# Reading a nanobody interface through its substitutions

The starting design was a nanobody modelled against the UPF0125 protein Lsai_1036 from Legionellaceae, or possibly one domain of it.

Target sequence: MIKVEVVYVPVTKAVVHRALDLKPGATVSDALHASEIYEIHPETRGYSVGIFSKQVSLAHVLKEGDRIEIYRPLILDPKESRRKKANVLSEKNKI

Starting nanobody: QVQLAETGGGLVQPGGARTLSCAASESIFRFSILGWYRQAPGKPRELVAEITDSGRTYYGDSLKGRFTISRDNAANTVNLQMNNLAPEDTALYYCNALLDRNGQIFNYWGQGTQVTVSS

Predicted starting complex, target first:
Amino acid sequence: MIKVEVVYVPVTKAVVHRALDLKPGATVSDALHASEIYEIHPETRGYSVGIFSKQVSLAHVLKEGDRIEIYRPLILDPKESRRKKANVLSEKNKI
Amino acid sequence: QVQLAETGGGLVQPGGARTLSCAASESIFRFSILGWYRQAPGKPRELVAEITDSGRTYYGDSLKGRFTISRDNAANTVNLQMNNLAPEDTALYYCNALLDRNGQIFNYWGQGTQVTVSS
């Protein structure tokens, strides 16, 4: 078994942090499904993922100790900013 | 333009079977993880099944064993065989594609096809 983690920071809720035991040869997709993140946070379906701040494919084979990070999409592309929803997301990330 | 088109919905008797099909554009089908989701009234959307471009499959917790996902590379379709249907399976069923290009993911949804399991 290999030990990996899935981490996601939602806009309005506490950080999701799931530790998983997977078979050797498991992929990022395997970890995402095992974490149940799509059920807990359906908005994450289709978000990009990374390992140690480097974006990876969903087919990427995991190693012991990998931490899968789910990235919220950037809302900067629309010049017209989607009203309240986009503003809420932007303002949460502003520090 | 990217398109996903579901077919095969409709009325089914309890215990019946039905196959849903989703046609994807060639550019989406070739490099995508393909799947089916469903949403019943008053419930959140849930995973039914997913199949990768290499053929690995995943199923939602309560649906495994009754439903089978497959892909048809010649027709550019992803199919969901549903067996032993019950009223609880009544939902709007959505085709989904995750196009993964070097870790950049593009998420496409179909309009959905209704499956209704009547008494």

Nothing was measured in a lab: every structure and outcome here was computed. Residues are numbered sequentially along each chain, not by an antibody scheme.

The binder's CDR2 lay against a target helix, with R56 and Y58 engaging its D30, and E50 and Y58 its H33. CDR3 ran along the target's loop residues G46, Q55, S57 and L58. The target's R45 was surrounded by the binder's Y37, E50, N96, L98 and N107.

## Trial 1: Position 103

The first substitution was G to A at position 103, in CDR3, where the glycine backbone hydrogen-bonded to the target's Q55. The variant was predicted to bind less avidly than the running best, still the starting design. It could not be placed reliably, so no contacts explained the drop.

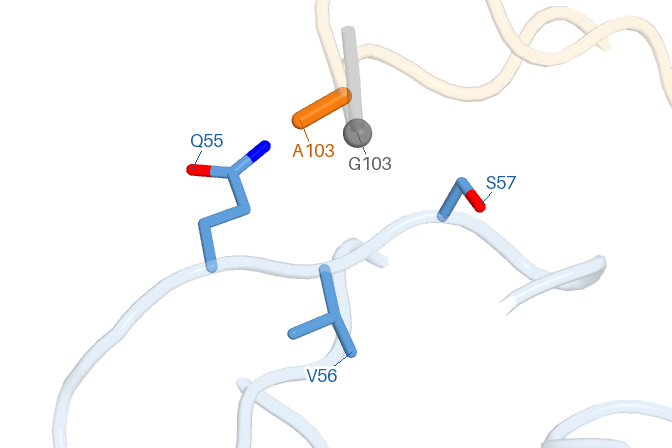
G to A at position 103 near target Q55, V56 and S57, with the old side chain gray, the new one orange and target residues blue. Only one of the repeated predictions is pictured each time, with dashes for its possible hydrogen bonds; the text follows the consensus of the predictions, so the two can differ.

## Trial 2: Positions 56, 58, 103 and 105

This trial combined R to K at position 56, Y to P at 58, G to I at 103 and I to Y at 105. The original residues touched the target's D30, H33, Q55, G46 and L58. Computed binding was weaker than the running best's. No dependable pose emerged, and no single substitution could be blamed.

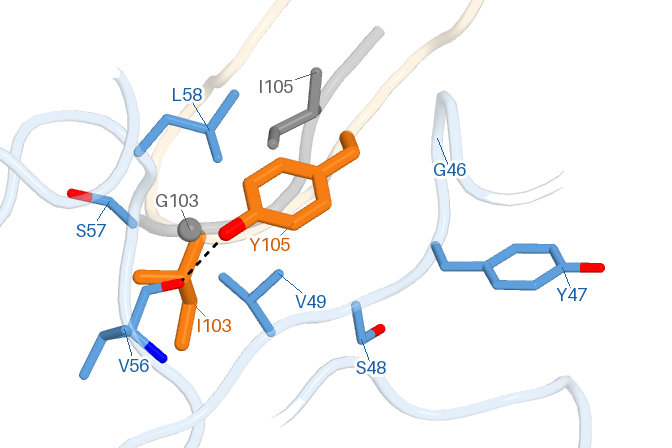
I to Y at position 105 and G to I at 103, near target G46 to V49 and V56 to L58.

## Trial 3: Position 104

Q to N at position 104 shortened a CDR3 residue that only grazed the target's Q55. The substitution did not appreciably alter predicted binding. N104 hydrogen-bonded to Q55 and the binder's L98 met the target's Y38, but these added contacts brought no evident benefit, and the glutamine stayed.

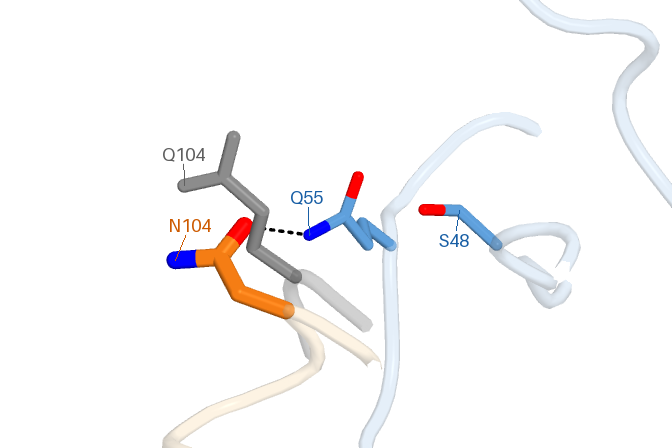
Q to N at position 104, beside target S48 and Q55.

## Trial 4: Position 104

Q to L at position 104 made the same residue, at the edge of the target's Q55, hydrophobic. Here modelled binding held about steady, and the running best was unchanged. Leucine also just brushed Q55, suggesting that this position contributed little.

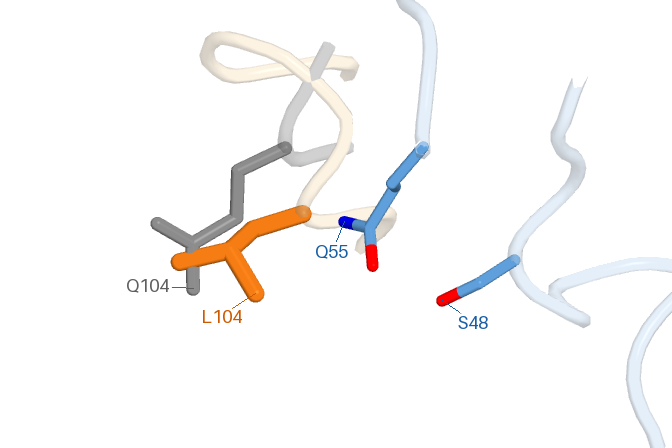
Q to L at position 104, beside target S48 and Q55.

## Trial 5: Position 33

In CDR1, I to N at position 33 replaced a side chain resting on the target's L58. The variant was expected to bind more avidly and became the running best. N33 hydrogen-bonded to the target's S29, and the binder's Y58 gained a hydrogen bond to the backbone of target D30. A small amide may have suited the polar helix surface better.

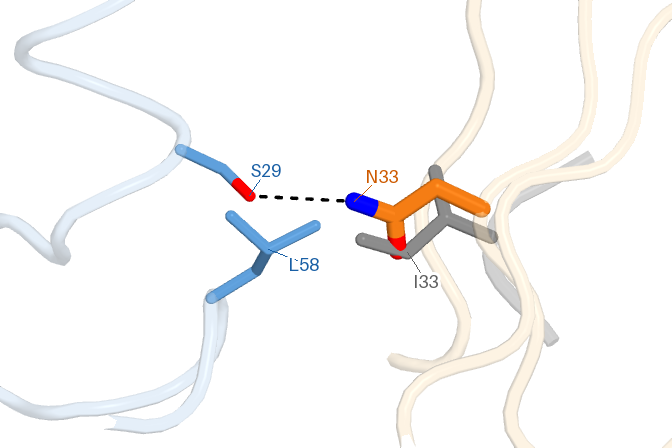
I to N at position 33, with target S29 and L58.

## Trial 6: Position 103

G to S at position 103 added a small polar side chain where the backbone bonded to the target's Q55. The variant was computed to bind less strongly than the running best. Serine kept that bond, touched the target's Q55 and V56, and hydrogen-bonded to its S57 backbone. The binder's Y58 lost its new backbone bond, so accommodating serine may have carried a cost elsewhere.

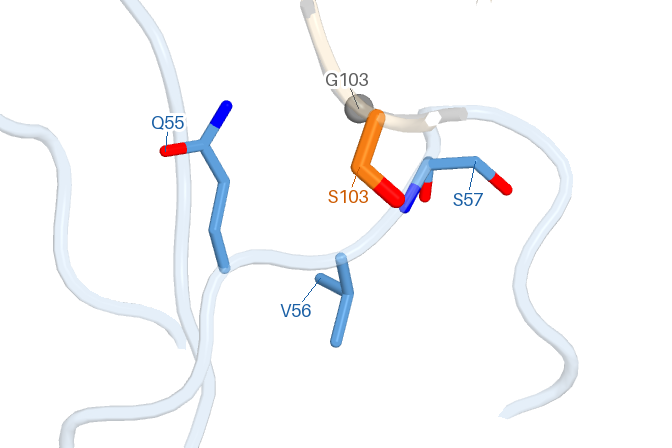
G to S at position 103, with target Q55, V56 and S57.

## Trial 7: Position 50

E to W at position 50 replaced a CDR2 glutamate that formed a salt bridge with the target's R45 and a hydrogen bond with its H33. In this binder, the substitution sharply reduced predicted binding. The variant had no trustworthy placement. Lost charge pairing may have mattered, or tryptophan may simply have been too bulky.

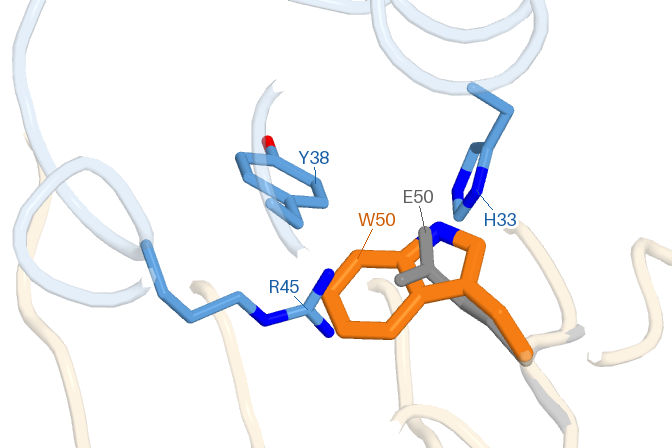
E to W at position 50, overlaid on the earlier pose near target H33, Y38 and R45.

## Trial 8: Position 105

I to F at position 105 enlarged a CDR3 side chain lying against the target's G46 and L58. Here modelled binding rose, and the substitution was carried forward. Phenylalanine kept both contacts and also reached the target's Y47, S48 and V49, so its flat ring probably covered this loop more fully. The hydrogen bond to target S29 passed from the binder's N33 to its Y58.

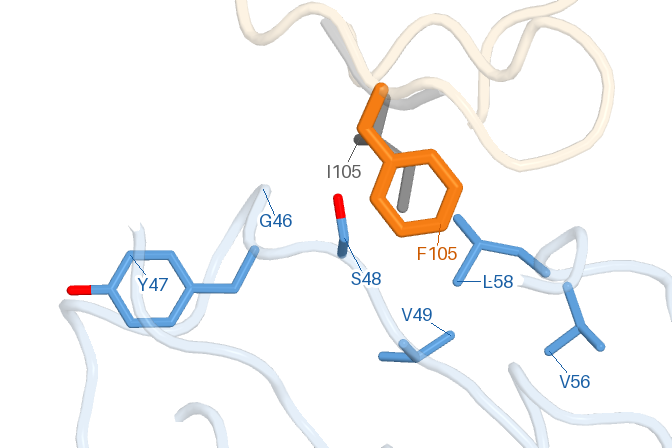
I to F at position 105, with target G46 to V49, V56 and L58.

## Trial 9: Positions 50, 100, 103 and 105

E to G at position 50 came with D to E at 100, G to N at 103 and F to V at 105. On the target, these residues had held H33 and R45, S57 and L58, Q55, and the loop from G46 to V49, respectively. The variant was predicted to bind far less avidly than the running best. With no reliable pose, the four effects could not be separated.

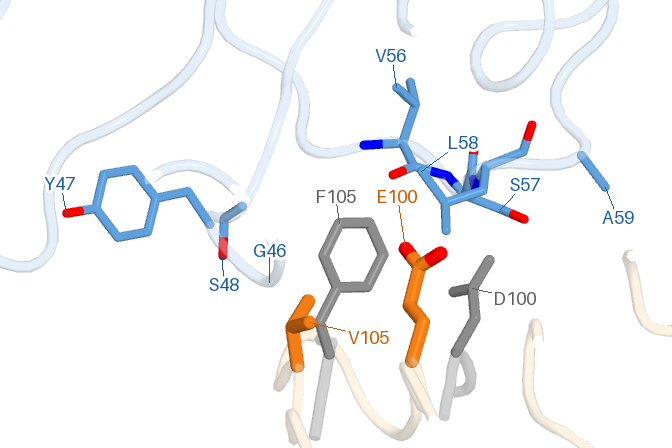
F to V at position 105 and D to E at 100, overlaid on the earlier pose near target G46 to S48 and V56 to A59.

## Trial 10: Position 107

N to D at position 107 put a charge on a CDR3 residue that hydrogen-bonded to the target's R45 backbone and touched its G46. Computed binding was much weaker than the running best's. Aspartate still touched both residues, but lost the hydrogen bond and formed no salt bridge. It lacks asparagine's donor group, and its charge was probably left poorly compensated.

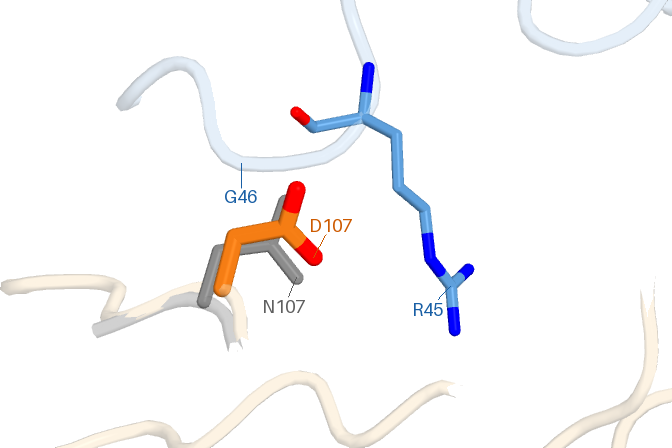
N to D at position 107, with target R45 and G46.

## Trial 11: Positions 56, 58, 103 and 105

The substitutions were R to N at position 56, Y to F at 58, G to L at 103 and F to W at 105. The first pair of positions had engaged the target's helix at S29, D30 and H33, and the second pair its loops. Together they greatly reduced expected binding. No convincing complex emerged. Losing the charge and hydroxyl directed at D30 was one possible cause, and crowding in CDR3 another.

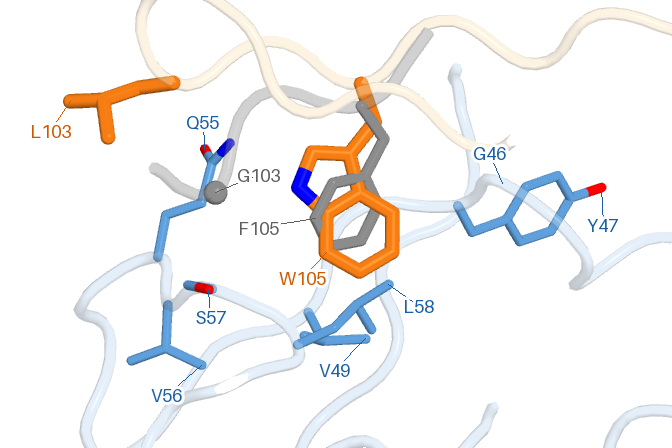
F to W at position 105 and G to L at 103, overlaid on the earlier pose near target G46, Y47, V49 and Q55 to L58.

## Trial 12: Position 103

G to S at position 103 returned, now alongside F105, at the glycine bonded to the target's Q55. Here it lowered predicted binding. Serine again added contacts with the target's V56 and S57, while binder Y58 lost its bond to target S29, which binder N33 regained, and binder L98 left target G46. Local gains again seemed to come with costly shifts elsewhere.

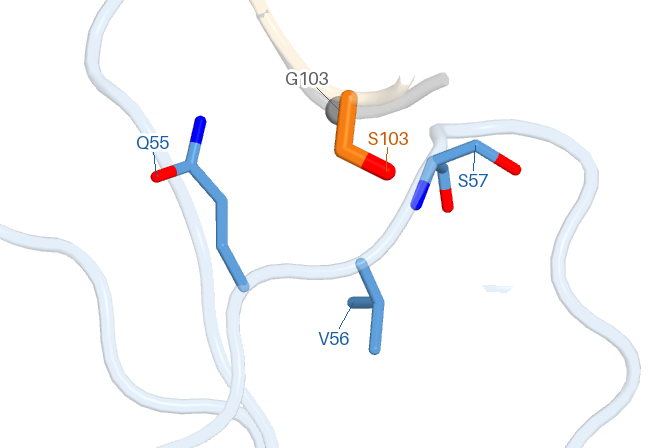
G to S at position 103, beside target Q55, V56 and S57.

## Trial 13: Positions 52, 53, 103 and 107

This trial joined T to I at position 52 and D to L at 53, both in CDR2, with G to S at 103 and N to D at 107. T52 had skimmed the target's S29, D53 had no stable partner, and G103 and N107 bonded to target Q55 and R45. The variant was expected to bind far more avidly and became the running best.

I52 settled against S29, L53 lightly touched the target's L58 and A59, and S103 made the same contacts as before. D107 now formed a salt bridge with R45, while the binder's E50 let go of both R45 and target H33. Two substitutions that had hurt individually thus belonged to a favorable combination. Perhaps the CDR2 changes let R45 switch partners, but neither was tested alone.

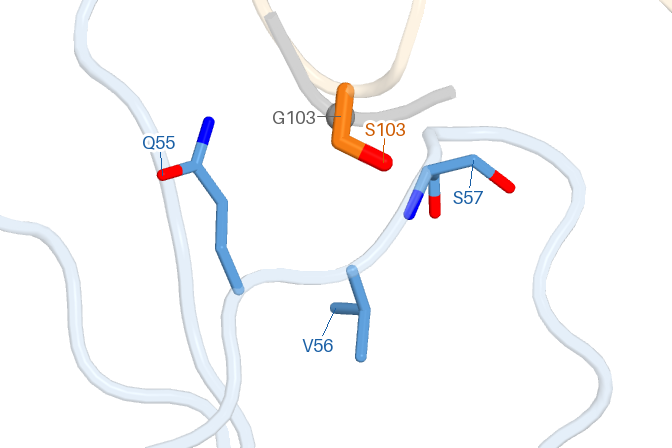
G to S at position 103, near target Q55, V56 and S57.

## Trial 14: Positions 56, 58, 98 and 105

Next came R to T at position 56, Y to S at 58, L to M at 98 and F to V at 105. The old residues covered the target's D30, H33, Y38 and both loop segments. The variant was computed to bind far less strongly than the running best. Its placement was uncertain, though shrinking three large side chains plausibly removed much of the contact surface.

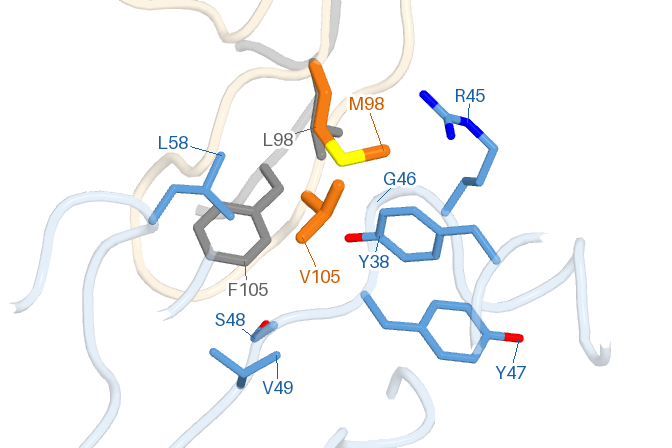
F to V at position 105 and L to M at 98, overlaid on the earlier pose near target Y38, R45 to V49 and L58.

## Trial 15: Position 58

Y to Q at position 58 replaced the CDR2 tyrosine that hydrogen-bonded to the target's D30 and leaned on its H33. In this binder, the substitution severely reduced modelled binding. No reliable pose was found. Glutamine can also form hydrogen bonds, so the ring's shape and reach probably mattered.

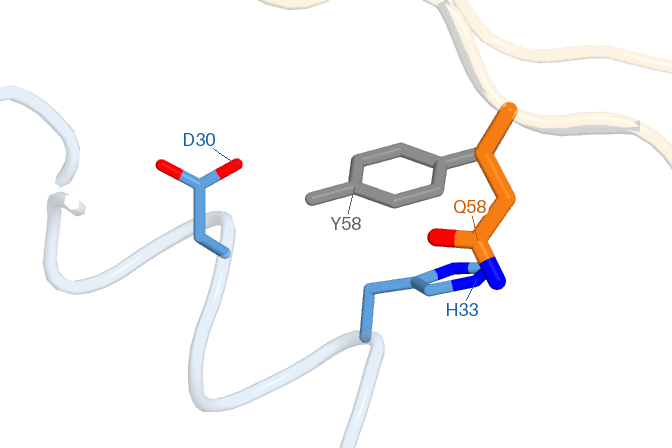
Y to Q at position 58, overlaid on the earlier pose near target D30 and H33.

## Trial 16: Position 103

S to P at position 103 replaced the serine contacting the target's Q55, V56 and S57. Here predicted binding fell. Proline touched only Q55 and lost both hydrogen bonds, probably because it has neither a backbone NH nor a hydroxyl. The binder's E50 regained its old contacts, while its framework W109 lost contact with target R45.

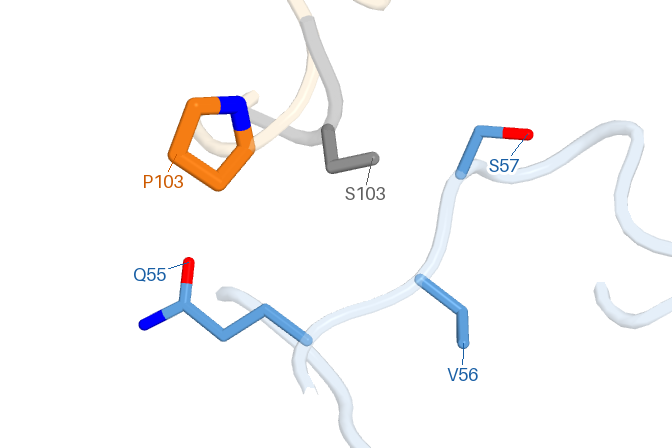
S to P at position 103, with target Q55, V56 and S57.

## What this target wants from a binder

The best design overall came from trial 13 and was predicted to bind far more strongly than the start. It carried N33, I52, L53, S103, F105 and D107, and its interface was modelled with confidence.

Final nanobody: QVQLAETGGGLVQPGGARTLSCAASESIFRFSNLGWYRQAPGKPRELVAEIILSGRTYYGDSLKGRFTISRDNAANTVNLQMNNLAPEDTALYYCNALLDRNSQFFDYWGQGTQVTVSS

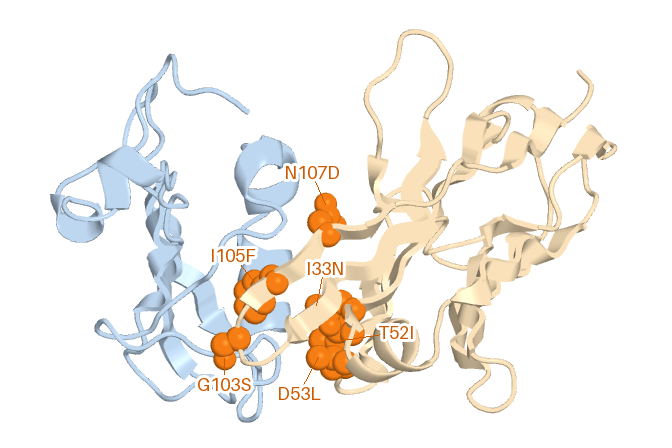
The final complex, with the target pale blue, the binder pale orange and side chains that differ from the start as orange spheres.

At the target's helix, the predictions favored a binder with tyrosine at 58 against D30 and H33, and a small amide at 33 near S29. The binder's R56 kept its salt bridge to D30, though it was never changed alone. Across the target's loops, they favored phenylalanine at binder position 105, with L98 and D100 also contacting target L58. The target's R45 was held by polar binder residues: Y37, N96 and an acid, first E50 and finally D107.

In the binder, S103 and D107 were favored only together with hydrophobic I52 and L53, while the changes at 104 made little difference. The predictions argued against tryptophan at 50, glutamine at 58, alanine or proline at 103, and introducing either S103 or D107 on its own.